The target is a DNA-binding response regulator from Bacteroidota.

Target sequence: MKKTRICITDDSQMFCYGIRSILEVKNRFEISEASSSNELFTLLKSTAVLPQLILLDVRLKKSGSLNGIQITRELKKTYPDLKIIILTSYDESEVLKEAMDSGADGFLPKEAVAEELVEAIDCVLSGQNYLGKTIPFHAISYAFKTQTKKLDQLTKAEKNVFFMICRGMLNSEIADNLHISIHTVETHRSNIKNKLLIKSDIDYLKIAIEENVEEIMQLYKIRKN

Starting nanobody, numbered sequentially along its chain: QVQLVESGGGLVQAGGSLRLSCAASGSISSINITGWYRQAPGKQRELVAAISSGGSTYYADSVKGRFTISRDNAKNTVYLQMNSLKPGDTAVYYCNLLDFGRGSYGEYWGQGTQVTVSS

Every complex we discuss is modelled, and every outcome is predicted from those models rather than measured.

## Variant 1: positions 58 and 98

We begin with Tyr58Gly and Leu98Phe, which together are predicted to impair binding. In the starting binder, Tyr58 in CDR2 rests against target Tyr17, and Leu98 in CDR3 against target Met14 and Phe15. The variant has no reliable pose. Losing one ring may cost packing, and adding another may cause crowding, but we cannot separate the two. The starting design remains our incumbent, the best so far.

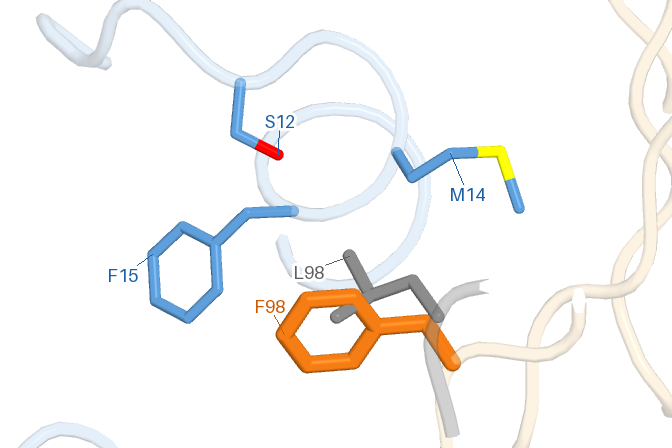
Leu98Phe beside target Met14 and Phe15, with the old side chain gray, the new one orange and target residues blue. Throughout, dashed lines are the polar contacts of just the one model drawn; the description keeps to bonds found in a majority of the models.

## Variant 2: position 105

Tyr105Asn is predicted to be very harmful. This CDR3 tyrosine lies against target Lys110 and Glu111, and with asparagine the model cannot place the binder convincingly. A broad ring can cover the carbon portions of those charged side chains, which a short amide probably cannot.

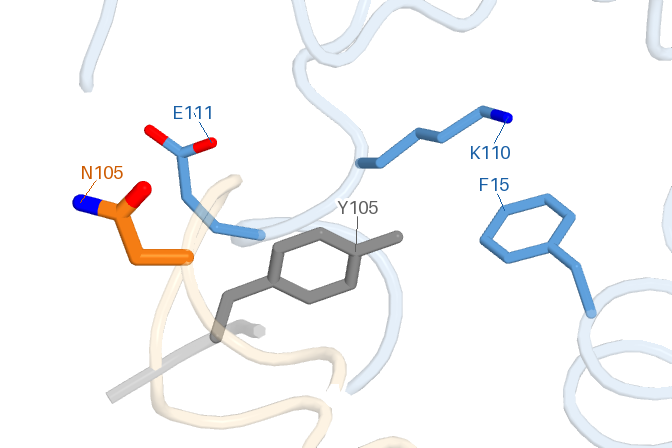
Tyr105Asn laid onto the earlier pose, near target Phe15, Lys110 and Glu111.

## Variant 3: positions 31 and 35

In CDR1, Ile31Val with Gly35Arg is predicted to destabilize the complex severely. Binder Ile31 meets target Ala114, while Gly35 just grazes target Met14. Afterwards, the pose is uncertain. Valine removes only one carbon, so we might suspect the long, charged arginine beside a hydrophobic methionine.

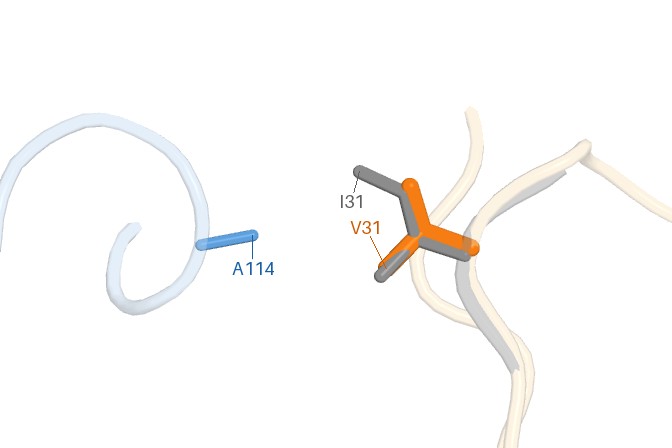
Ile31Val laid onto the earlier pose, beside target Ala114.

## Variant 4: position 98

Leu98Met is predicted to improve binding, and it joins the incumbent. Both side chains contact target Met14 and Phe15, so the contacts alone do not explain the gain. Perhaps flexible, unbranched methionine settles more comfortably on this hydrophobic patch.

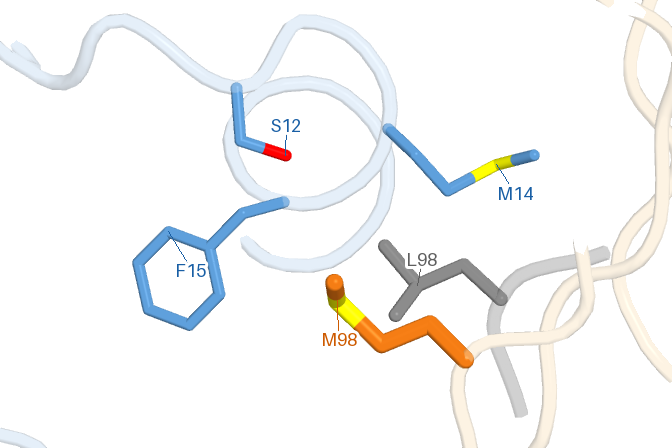
Leu98Met beside target Ser12, Met14 and Phe15.

## Variant 5: position 100

With Phe100Trp, binding is predicted to be greatly impaired. The binder's Phe100 sits against target Phe15 and Gly18, where the lack of a side chain lets a ring approach the helix closely. Tryptophan yields no dependable pose, suggesting that its larger ring does not fit.

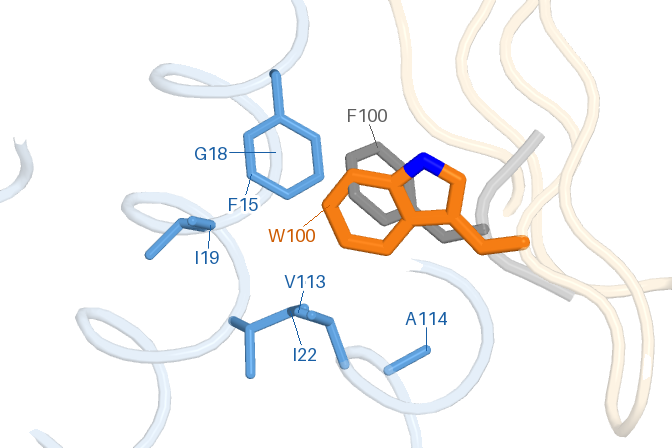
Phe100Trp among target Phe15, Gly18, Ile22 and Val113.

## Variant 6: position 35

Now Gly35Val comes alone, and it is predicted to be highly harmful. Glycine only brushes target Met14, and with valine the binder has no clear placement. The likely lesson is that this light contact leaves little room for a branched side chain.

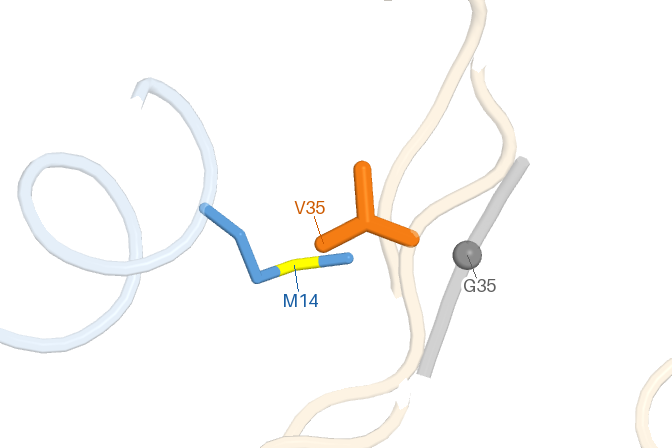
Gly35Val laid onto the earlier pose, beside target Met14.

## Variant 7: positions 33 and 98

Combining Ile33Glu with Met98Phe is predicted to destabilize the complex greatly. Binder Ile33 covers target Met14, Tyr17 and Gly18, while Met98 meets target Met14 and Phe15. No trustworthy pose remains. Burying a charge on this surface would be costly, though phenylalanine at 98, also present in variant 1, may share the blame.

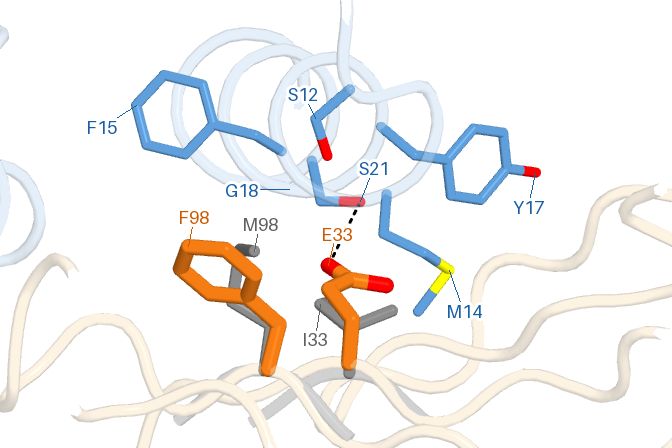
Ile33Glu and Met98Phe near target Met14, Phe15, Tyr17 and Gly18.

## Variant 8: positions 57 and 102

Thr57Trp and Arg102Asn together are predicted to impair binding sharply. Binder Thr57 makes a backbone hydrogen bond to target Tyr17. Binder Arg102 touches target Glu115 and Thr134 and forms salt bridges with Glu115 and Glu116. The new pose is unresolved. Neutral asparagine cannot keep those bridges, but the bulky tryptophan could also contribute.

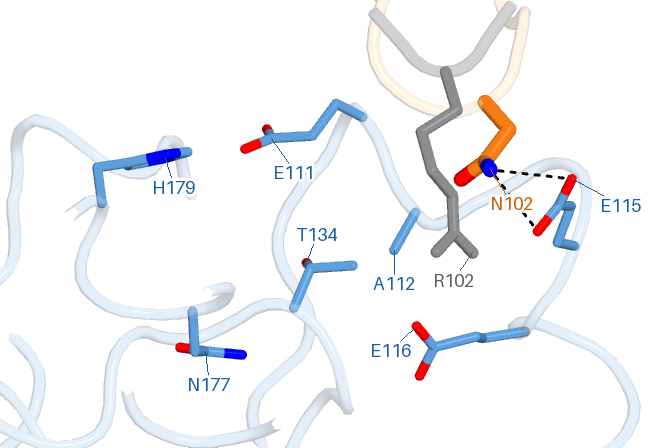
Arg102Asn near target Glu115, Glu116 and Thr134.

## Variant 9: position 103

Gly103Asn is predicted to stabilize the complex, so the incumbent now carries Met98 and Asn103. Neither residue at 103 touches the target consistently, but contacts move elsewhere. Binder Ile31 gains target Ile22, Leu47 gains target Tyr17, and Tyr58 gains target Arg20.

Meanwhile, binder Tyr37 and Leu47 lose hydrogen bonds to target Met14 and Gln13 respectively, and binder Ala50 leaves target Tyr17. The benefit may be indirect, since replacing a flexible glycine can restrict a loop's shape.

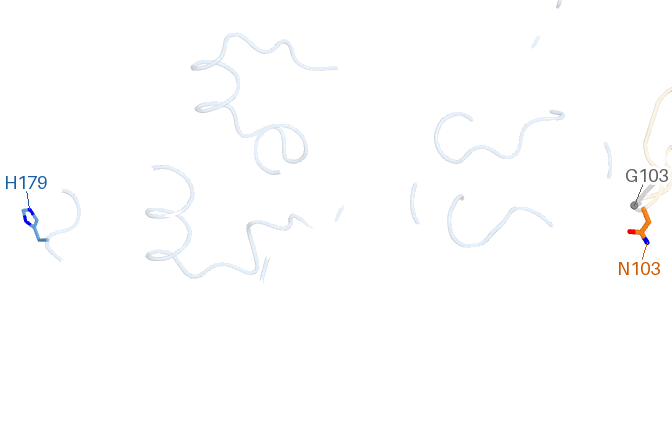
Gly103Asn shown with target His179.

## Variant 10: positions 100 and 105

Pair Phe100Tyr with Tyr105Glu, and the result is predicted to be very harmful. In the incumbent, Phe100 lies on target Phe15, Gly18 and Ile22, and Tyr105 on target Lys110 and Glu111. The variant docks differently: its Tyr100 meets the target's Met100, Phe144 and Gln147, hydrogen bonding to that methionine's backbone, while its Glu105 finds no lasting partner. The hydroxyl may suit the original hydrophobic site poorly, and target Glu111 may repel the new glutamate.

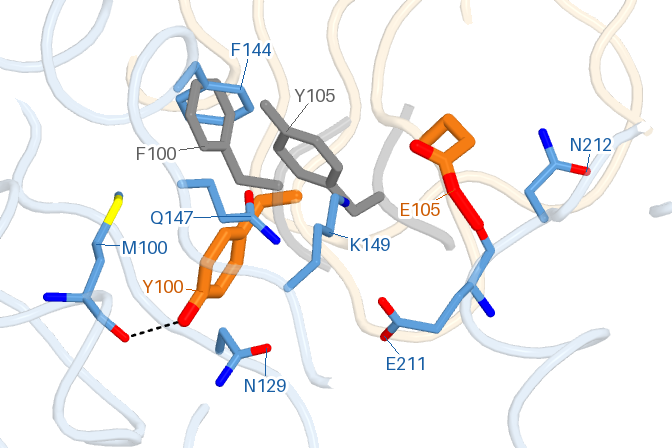
Phe100Tyr and Tyr105Glu with target Met100, Phe144 and Gln147, the old binder laid onto the new pose.

## Variant 11: position 35

Gly35Met is predicted to impair binding severely. Glycine's glancing contact with target Met14 gives way to an uncertain pose. Since flexible methionine fares badly just as branched valine does, the problem appears to be bulk itself.

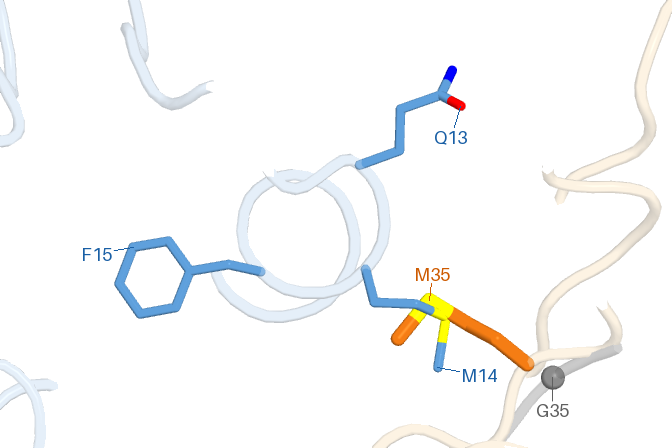
Gly35Met laid onto the earlier pose, near target Gln13, Met14 and Phe15.

## Variant 12: positions 35 and 96

For Gly35Lys with Asn96His, the prediction is a strongly destabilized complex. Binder Asn96 rests on target Met14, which Gly35 skims, and the variant cannot be placed reliably. Both changes add bulk around that methionine. Crowding at 35 could be explanation enough, so histidine's own effect remains unknown.

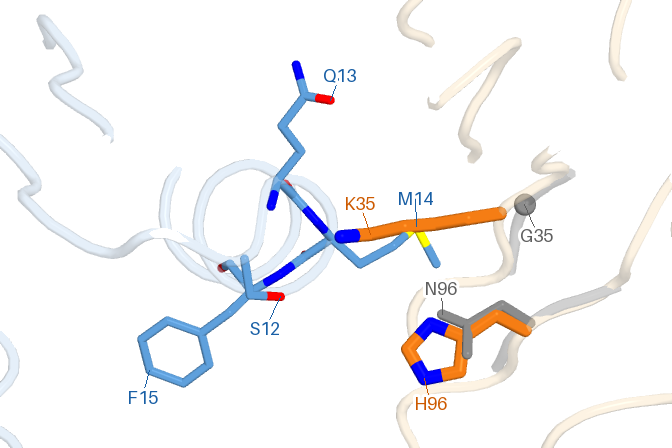
Gly35Lys and Asn96His laid onto the earlier pose, near target Gln13, Met14 and Phe15.

## Variant 13: positions 98 and 104

Met98Leu with Ser104Tyr is predicted to be very helpful, and both changes enter the incumbent alongside Asn103. Binder Met98 has by now only target Phe15 as a partner, whereas the restored leucine also reaches Met14. Where Ser104 has no persistent contact, Tyr104 hydrogen bonds to target Glu111, backbone to backbone. Binder Phe100 also gains target Val113, while Ile31 loses target Ala114.

Because the new bond uses the backbone, tyrosine may act by shaping the loop. Leucine fares worse than methionine in the setting of variant 4, which points toward Tyr104, but neither change is isolated here.

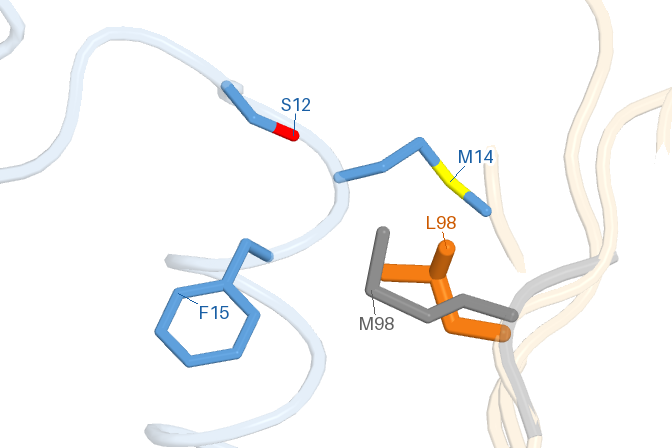
Met98Leu beside target Ser12, Met14 and Phe15.

## Variant 14: positions 103 and 104

Asn103Gly and Tyr104Arg are jointly predicted to impair binding greatly. In the incumbent, both positions share backbone hydrogen bonds with the backbone of target Glu111. Now Gly103 hardly reaches it, and Arg104 makes no sustained contact. These side chains probably influence whether the backbone lines up to bond.

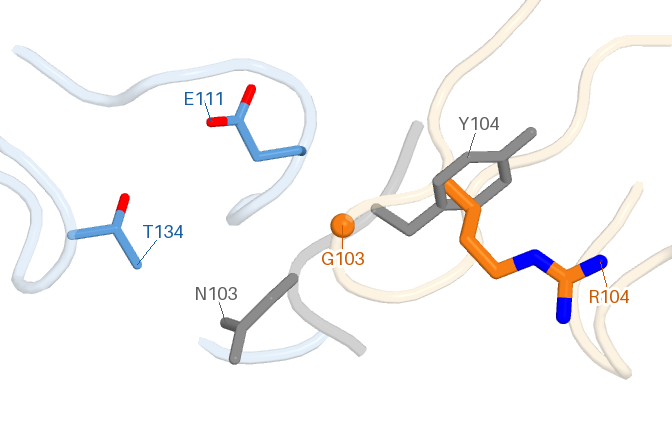
Asn103Gly and Tyr104Arg near target Glu111 and Thr134.

## Variant 15: positions 100 and 104

Phe100Met with Tyr104Phe is predicted to destabilize the complex markedly, so the incumbent stays. Binder Phe100 nestles against target Phe15, Gly18, Ile22 and Val113, while methionine only skims these and Ala114. Phe104 loses the bond to target Glu111. The pose shifts, separating binder Ile31, Ile33 and Leu47 from target Ile22, Gly18 and Tyr17 respectively. The missing ring at 100, the missing hydroxyl at 104, or both could be responsible.

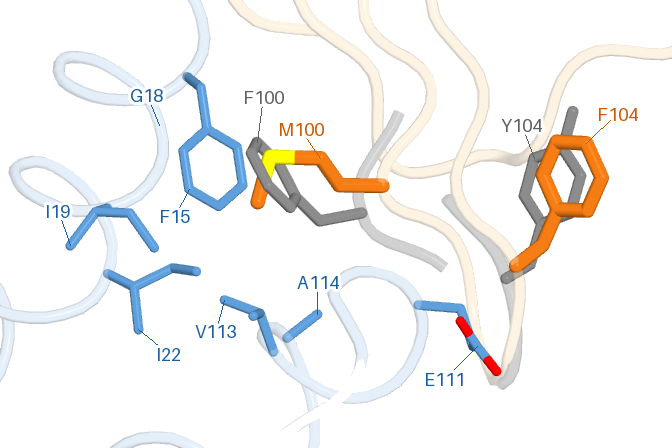
Phe100Met and Tyr104Phe near target Phe15, Gly18, Ile22, Glu111 and Val113.

## The resulting design

The best design overall is variant 13, predicted to bind far better than the start. With leucine back at 98, it differs only by Gly103Asn and Ser104Tyr.

Final sequence: QVQLVESGGGLVQAGGSLRLSCAASGSISSINITGWYRQAPGKQRELVAAISSGGSTYYADSVKGRFTISRDNAKNTVYLQMNSLKPGDTAVYYCNLLDFGRNYYGEYWGQGTQVTVSS

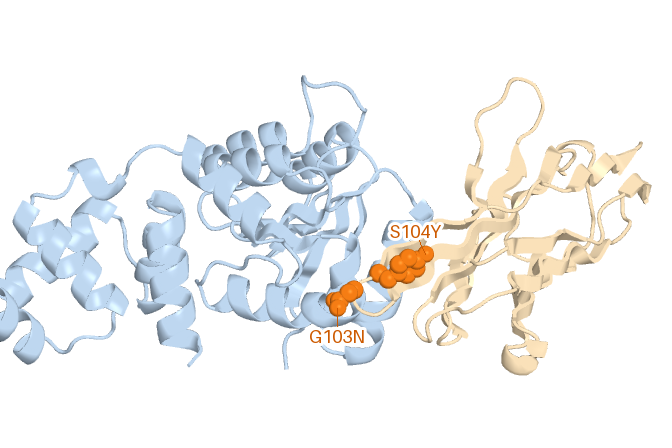
The whole final complex, target pale blue and binder pale orange, with the side chains that differ from the start as orange spheres.

So what does this target want? The predictions favor largely hydrophobic cover for its helix from Gln13 to Ile22. Binder Ile33, Tyr37, Leu47, Asn96 and Leu98 surround target Met14, with methionine also acceptable at 98. Binder Tyr58 covers target Tyr17 and Arg20, and Ile31 reaches target Ile22. Phenylalanine is preferred at binder position 100, spanning that helix and target Val113.

Around target Glu111, the predictions favor binder Asn103 and Tyr104 for backbone hydrogen bonding and Tyr105 for aromatic packing, with Arg102 kept beside target Glu115.

They argue most clearly against adding bulk at binder Gly35, enlarging Phe100 to tryptophan, or shrinking Tyr105 to asparagine. Glutamate at 33 or 105 and phenylalanine at 98 also look unfavorable, although we see them only alongside other changes.